# Antibody variants against bacterial GrdX

An aspartate stands out in this site on the bacterial protein GrdX: it lies in a helix between an arginine and a phenylalanine, so a binder meets negative, positive and hydrophobic side chains in quick succession.

Target: MIEPLFIVTNNPMSKEKFEKDYEVIYIDGVAMEVLKKVRDFIHIGHKLLTHPLMGSVKPNETPYRTVCVSKEKLQGLDMQSLEFIENSIVTTEKFLKDFRTPNWSEKILLDFQLIDSDLIDHAIN

Starting antibody Fv: VH: QVQLQESGPGLVKPSQTLSLTCSFSGFSLSTFYVAVGWIRQPSGKGLEWLAYIELSGYTSYNPSLKSRLTISKDTSKNQVSLKITSVTAADTAVYFCARRFVFAFDYWGQGTLVTVSS VL: DIQMTQSTSSLSASVGDRVTITCRASQRIGPSLAWYQQKPGKAVKLLIYYTDNLQSGVPSRFSGSGSGTDYTLTISSLQQEDFATYFCQQSNNSPPTFGQGTKLEIK

Computed backbone of the complex, before any changes:
């Protein structure tokens, strides 16, 4: 069961796919910027509706992230959301420090876009 | 009680490296969401963000200037430093340090003027 | 980069007036918009963050509104201490970018 939501993403395929039915905050930048934007929303009372590192693809390998966040603000902080987003940021920083994001071909980048958008599509539909 | 203070050289010659220091007080490094950053303002012009560093060590830079910028911190002194290499007259500005918290820069220093001149 | 435009560079008003200052983004920025006040020789002061949230210690005569690309700062009853330059700033995309400023002057 998914409550009213908006989507934060750097994935152009997620933007195109979901903006027809949802509010989409598109970040033209790296996946870490998506995670930090979601952290900002949590600090003003929004909560996570999907895990920020959902899926099996390592944070250093995929350049894309799409995260669903509640439209409604809580009166305080959702501590579970804060824990998940902070752990996701720390994990992503560690992987990026320990490994490099490969210089993927355009075809492989499109595959990552599709995987990312499909994970979210299945989570909300 | 949050306070930030910039210090810098005042005058720098072209092609040299500009070094700035921000000293701050009134907030804790245990708040890992907080960052300290640098914004500059040329005379009579708008504000331009340069960089910030999270008190955990994560850095972010303005892409248009990234090759010339280095931001660092000294946790034991509550200081954040910015270096700008290969300066030109275009780098003449008032330089502010500011705290970033949730979408915005909520506390600023008074600024320090840096002039790049022969 | 997202360009922020404040179409009015200077605005004259009297104490007690209702004043609005506008800011336009070159693309949608969601609600990630802040307003700042700057007086000569003084530290910049945050007034409004996330479009309409009043910063602690800021008088309630200040308010923000807007969506998409168009945002406004409103001062409901102008006070003597409100004569200053006002800047908007987006934080939707890195780098955060600022408007050129609107100077609010007496008369």
């Amino acid at each position: 069961m998914i409550e009213p939501l908006f989507i934060v993403t750097n994935n152009p395929m997620s933007k195109e796919k979901f903006e027809k039915d949802y509010e989409v905050i598109y970040i033209d930048g790296v996946a870490m910027e998506v995670l930090k934007k979601v952290r900002d929303f949590i600090h003003i009372g929004h909560k996570l509706l999907t895990h920020p590192l959902m899926g099996s693809v390592k944070p250093n390998e995929t350049p894309y992230r799409t995260v669903c966040v509640s439209k409604e603000k809580l009166q305080g902080l959702d501590m579970q959301s804060l824990e998940f987003i902070e752990n996701s940021i720390v994990t992503t920083e560690k992987f990026l420090k320990d490994f490099r994001t490969p210089n993927w071909s355009e075809k492989i980048l499109l595959d990552f876009q599709l995987i990312d958008s499909d994970l979210i599509d299945h989570a909300i539909n | 009680q949050v306070q930030l203070q910039e210090s810098g050289p005042g005058l720098v010659k072209p092609s040299q490296t500009l070094s700035l220091t921000c000293s701050f007080s009134g907030f804790s490094l245990s708040t890992f969401y907080v960052a300290v950053g640098w914004i500059r303002q040329p005379s009579g012009k708008g504000l331009e963000w340069l960089a910030y560093i999270e008190l955990s060590g994560y850095t972010s830079y303005n892409p248009s200037l990234k090759s010339r910028l280095t931001i660092s911190k000294d946790t034991s002194k509550n200081q954040v430093s910015l270096k700008i290499t290969s300066v030109t007259a275009a780098d003449t500005a008032v330089y502010f340090c500011a705290r970033r918290f949730v979408f915005a820069f909520d506390y600023w220093g008074q600024g320090t003027l840096v002039t790049v001149s022969s | 980069d997202i360009q922020m435009t404040q179409s009015t560079s200077s605005l004259s008003a009297s104490v007690g007036d209702r004043v609005t200052i506008t800011c336009r983004a070159s693309q949608r920025i969601g609600p990630s918009l802040a307003w700042y006040q700057q007086k000569p020789g003084k530290a910049v002061k945050l007034l409004i963050y996330y479009t309409d949230n009043l910063q602690s210690g800021v008088p309630s005569r200040f308010s923000g509104s807007g969506s998409g690309t168009d945002y406004t700062l409103t001062i409901s009853s102008l006070q003597q201490e409100d004569f200053a330059t006002y800047f908007c700033q987006q934080s939707n995309n890195s780098p955060p970018t600022f408007g050129q400023g609107t100077k609010l002057e007496i008369k």

All structures and binding outcomes here come from computation, not measurement. Numbering is sequential along each chain. Antibody residues are labelled heavy or light, and unlabelled ones, like that aspartate, D40, belong to GrdX. Each mutant is compared with the baseline, the best design so far.

## Heavy Y33G and heavy F103D

Heavy Y33 rests against target R39, and heavy F103 against D40, F41 and I44. Replacing both rings gives a mutant that greatly outperforms the start in silico and becomes the baseline.

Heavy D103 forms a salt bridge with K37 and a backbone hydrogen bond with D40, despite their like charges. Heavy F32 gains contact with R39 and I89, and heavy F101 with H43. Removing bulk may let the loops settle, though neither change can be credited alone.

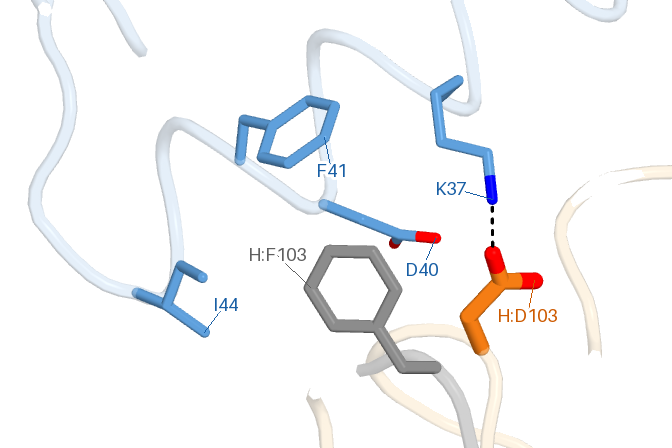
Heavy F103D is shown with the old side chain gray, the new one orange, and target K37, D40, F41 and I44 blue. The close-ups each come from a single predicted structure, whose polar contacts are dashed; the text follows the consensus of the predictions, so the two can differ.

## Heavy F32S and light N92L

Heavy F32 lies against R39, E86 and I89, while light N92 hydrogen-bonds to the Y26 backbone. This mutant outperforms the baseline in silico, and both changes stay.

Heavy S32 hydrogen-bonds to H43 and E86, and light L92 meets I27. Either match, polar with polar or aliphatic with aliphatic, could explain the gain.

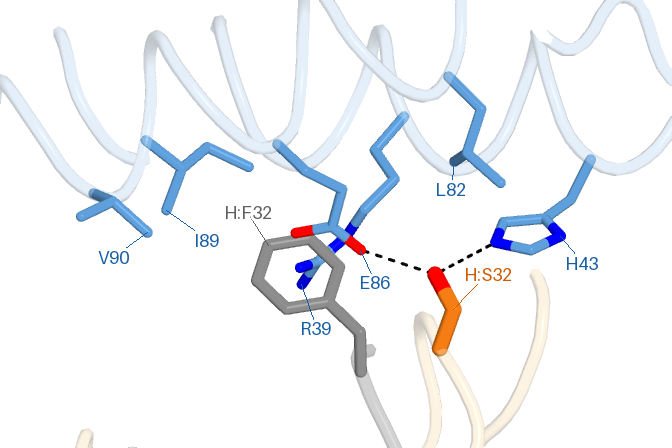
Heavy F32S appears near target R39, H43, E86 and I89.

## Heavy S56T and light N93Y

Heavy S56 hydrogen-bonds to target E93, and light N93 to the D28 backbone. In silico, the pair underperforms and is dropped.

Both new side chains only graze the target, so the lost hydrogen bonds are a plausible cost.

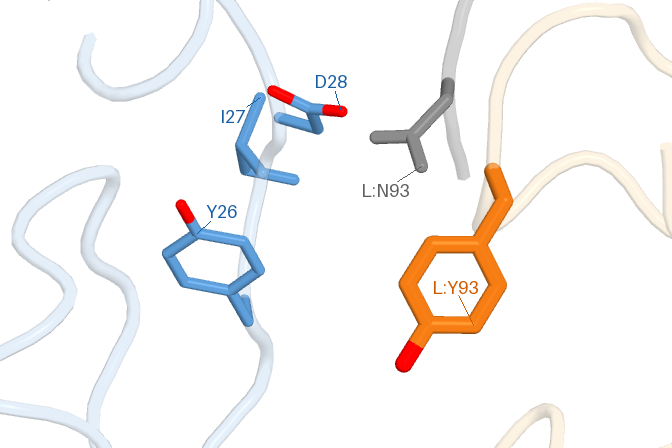
Light N93Y is drawn beside target Y26, I27 and D28.

## Heavy F101V

The ring of heavy F101 leans on H43. With valine there, the design underperforms in silico, so phenylalanine stays.

Valine makes no lasting contact, and heavy S32 loses its backbone hydrogen bond with H43. The shorter side chain probably cannot reach the histidine.

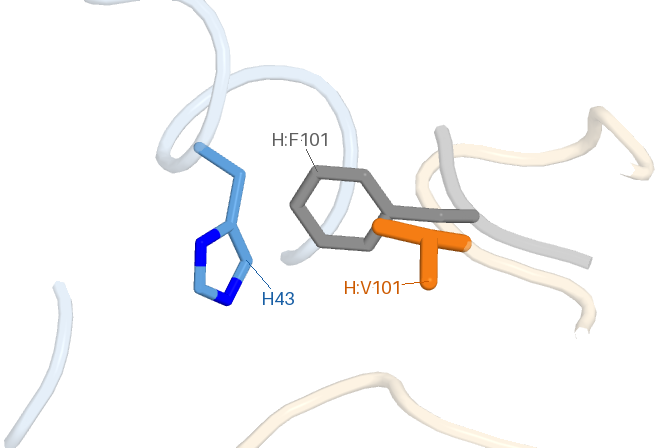
Heavy F101V is shown with target H43.

## Light P95R

Light P95 has no consistent target contact. The arginine mutant outperforms the baseline in silico and replaces it.

Light R95 forms a salt bridge with E33 and hydrogen-bonds to the D28 backbone, while light S94 also engages E33. These gains apparently outweigh losses that include the salt bridge from heavy R100 to D40.

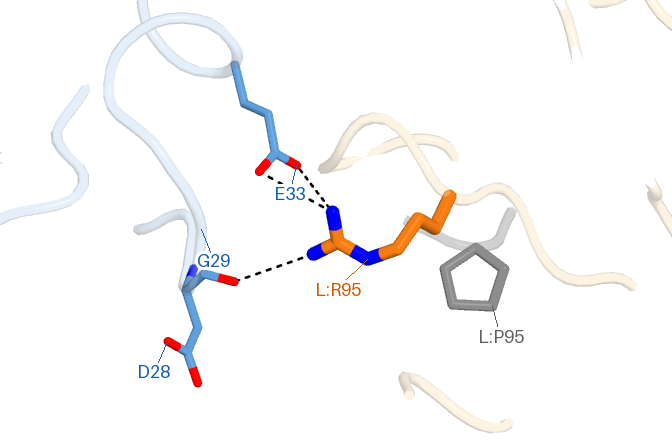
Light P95R appears with target D28, G29 and E33.

## Light N93Y and light R95K

Light N93 now only brushes I27 and E33, while light R95 holds D28 and E33. Together the changes underperform in silico, and neither is kept.

Tyrosine settles against I27 and D28, but lysine finds no stable partner and light S94 loses E33. Positive charge alone seems insufficient to reproduce arginine's contacts.

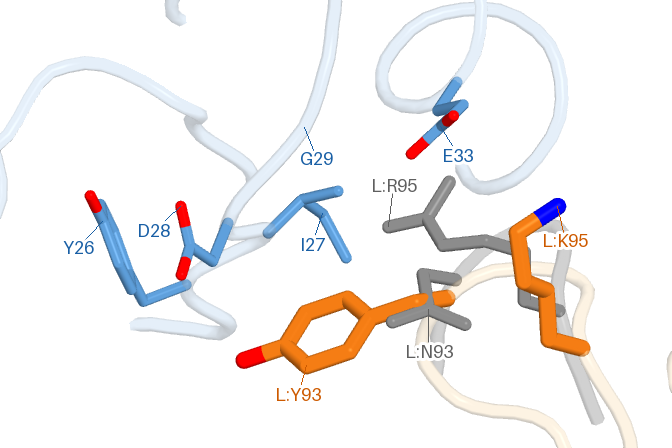
Light N93Y and light R95K are drawn near target I27, D28 and E33.

## Light G30F and light S94P

Light G30 skims I25, and light S94 contacts E33, partly through a backbone hydrogen bond. The mutant roughly ties in silico, leaving the baseline unchanged.

Phenylalanine reaches E23. Proline still touches E33 without the hydrogen bond, while heavy Y58 gains one to that glutamate. Gains and losses may cancel.

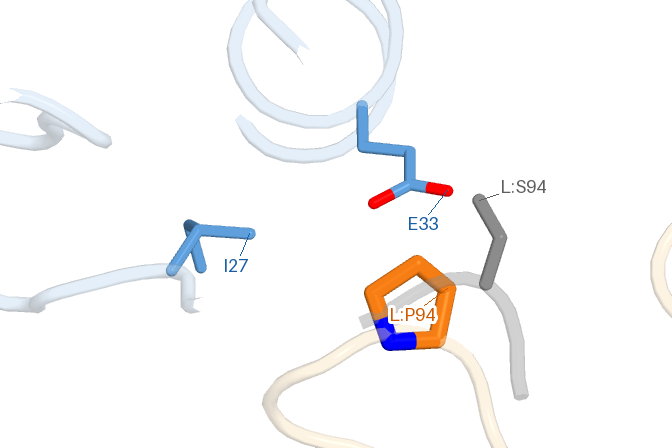
Light S94P is shown beside target I27 and E33.

## Heavy S56T, heavy R100E, light P31I and light N93Y

Heavy S56 bonds to E93 and light P31 rests on F41. Heavy R100 grazes D40, as light N93 does I27 and E33. This combination underperforms by a wide margin in silico and is discarded.

Threonine, isoleucine and tyrosine contact E93, F41 and D28 respectively, while heavy E100 puts a negative charge near D40. Repulsion is a reasonable suspect, but four simultaneous changes prevent a firm assignment.

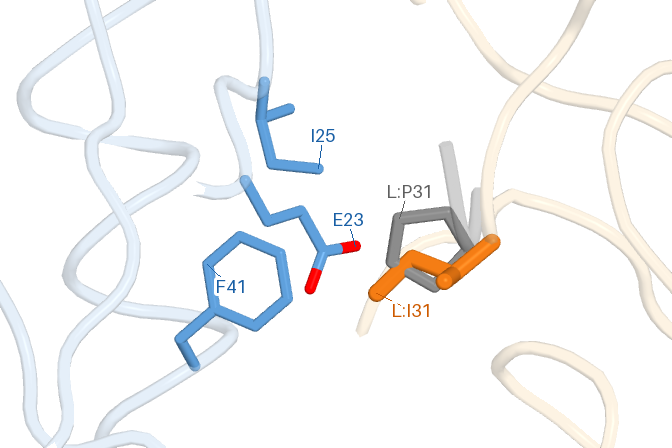
Light P31I appears with target E23, I25 and F41.

## Heavy D103S and light N93Y

Heavy D103 pairs with K37 while lying close to D40, and light N93 makes only glancing contact. The result in silico is about level, so the baseline stands.

Serine hydrogen-bonds to D40, and tyrosine lies against I27, D28 and E33. Relief from like-charge repulsion may offset the lost salt bridge.

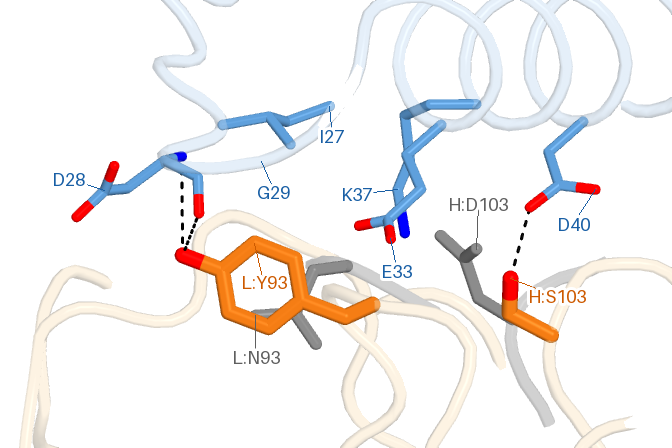
Light N93Y and heavy D103S are shown with target I27, D28, E33, K37 and D40.

## Heavy G33Y, heavy D103G, light N53D and light R95S

Heavy G33 scarcely reaches R39, H43 and E86, and light N53 just brushes K73. Heavy D103 and light R95 form salt bridges with K37 and E33 respectively. The mutant outperforms in silico, and all four changes carry forward.

Heavy Y33 covers R39 and H43, light D53 forms a salt bridge with K73, and heavy G103 removes a negative charge beside D40. Light S95 has no regular partner, but light S94 adds a hydrogen bond to E33. Any of these gains may compensate for the two surrendered salt bridges.

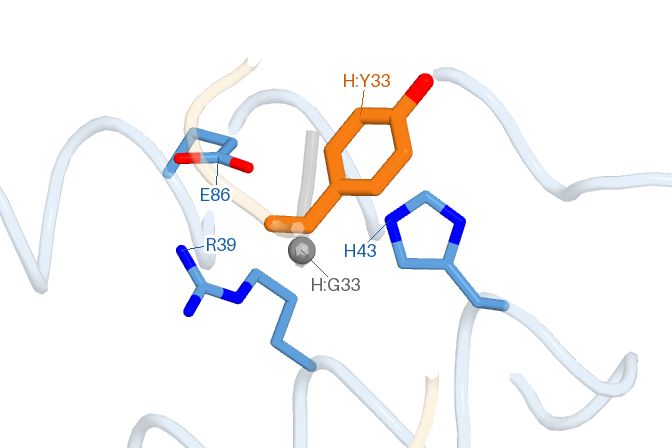
Heavy G33Y is drawn with target R39, H43 and E86.

## Heavy S56T

In this baseline, heavy S56 hardly contacts E93. Threonine performs about equally in silico and is not adopted.

Its contact is just as faint, which probably explains why the extra methyl group matters little.

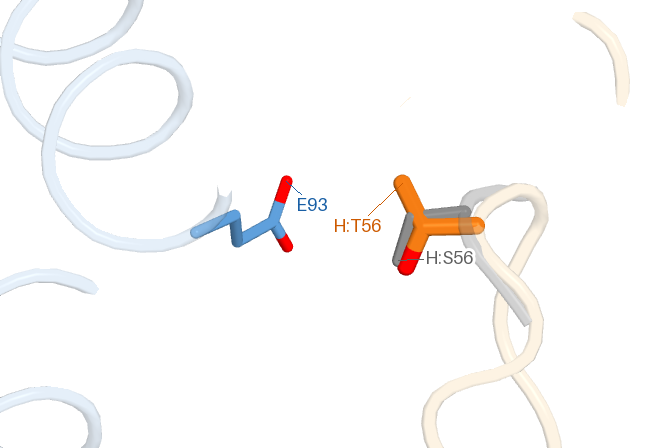
Heavy S56T appears beside target E93.

## Heavy V102H

Heavy V102 sits against D40 and I44. Histidine underperforms valine in silico, and the baseline holds.

It touches the same two residues, so the contacts do not explain the loss. A larger, more polar side chain may simply fit less well.

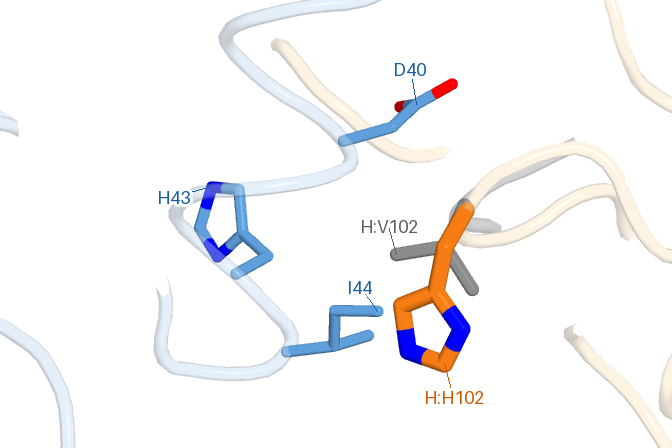
Heavy V102H is shown near target D40, H43 and I44.

## Light D53N and light N93Y

Light D53 pairs with K73, while light N93 skims I27 and E33. In silico this mutant underperforms, so it is set aside.

Neutral asparagine gives up the salt bridge, and tyrosine meets I27. Heavy E54 also loses its bridge to R39. Weaker charge pairing is a likely contributor, although the tyrosine may share responsibility.

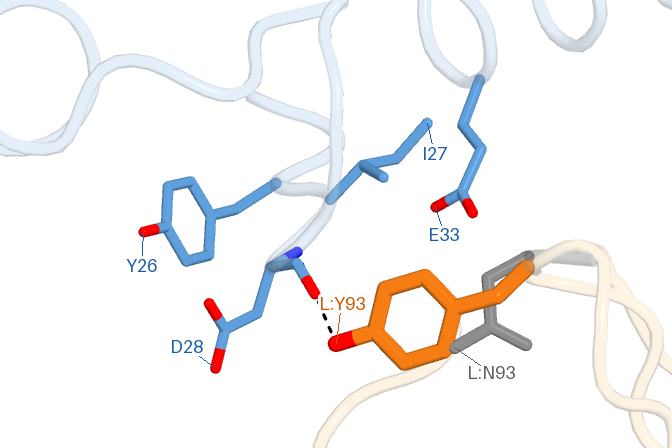
Light N93Y is drawn with target Y26, I27, D28 and E33.

## Heavy Y33G and light N93Y

Heavy Y33 rests on R39 and H43, and light N93 again grazes I27 and E33. The double change underperforms in silico and is not retained.

Glycine keeps only faint contacts, light Y93 finds no lasting partner, and light S94 loses its hydrogen bonds to E33. Heavy Y33G also belongs to the first, much improved mutant, so the ring's value may depend on its surroundings.

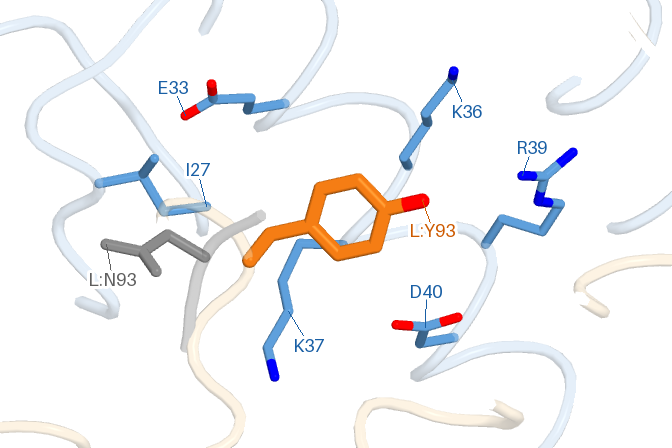
Light N93Y appears with target residues including I27, E33 and K37.

## The resulting design

The best design is the mutant that introduces heavy G33Y, heavy D103G, light N53D and light R95S, with heavy F32S and light N92L inherited. It far outperforms the start in silico, and its interface is predicted with confidence.

Final sequence: VH: QVQLQESGPGLVKPSQTLSLTCSFSGFSLSTSYVAVGWIRQPSGKGLEWLAYIELSGYTSYNPSLKSRLTISKDTSKNQVSLKITSVTAADTAVYFCARRFVGAFDYWGQGTLVTVSS VL: DIQMTQSTSSLSASVGDRVTITCRASQRIGPSLAWYQQKPGKAVKLLIYYTDDLQSGVPSRFSGSGSGTDYTLTISSLQQEDFATYFCQQSLNSSPTFGQGTKLEIK

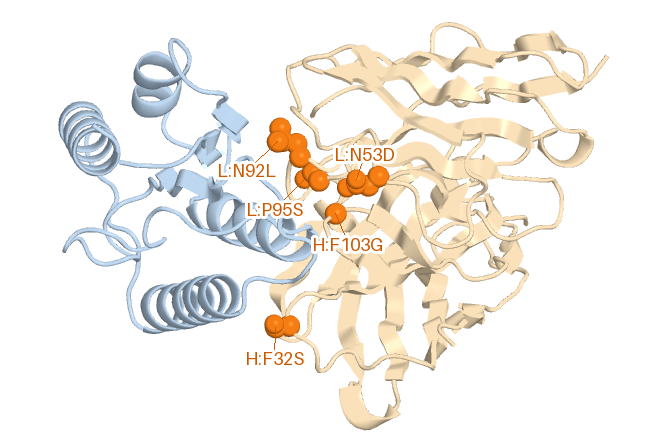
The final complex shows GrdX in pale blue and the antibody in pale orange, with side chains that differ from the start as orange spheres.

## What GrdX wants from a binder

The predictions favor a patch of close packing bordered by complementary charges. An aromatic heavy F101 against H43 and a compact heavy V102 against D40 and I44 have support from single changes. Heavy Y33 adds a ring over R39 and H43, light P31 and light Y50 cover F41, and aliphatic light L92 meets I27.

Around this patch, the favored model places acids opposite bases: heavy E54 at K36 and R39, and light D53 at K73. Serines supply hydrogen bonds, from heavy S32 to E86, light S32 and light S91 to K37, and light S94 to E33.

Small residues at heavy position 103 appear preferable to phenylalanine. The predictions also argue against an acid at heavy position 100, beside D40, and against light N93Y, which never features in an improved mutant. These last three preferences rest on combined changes and remain tentative.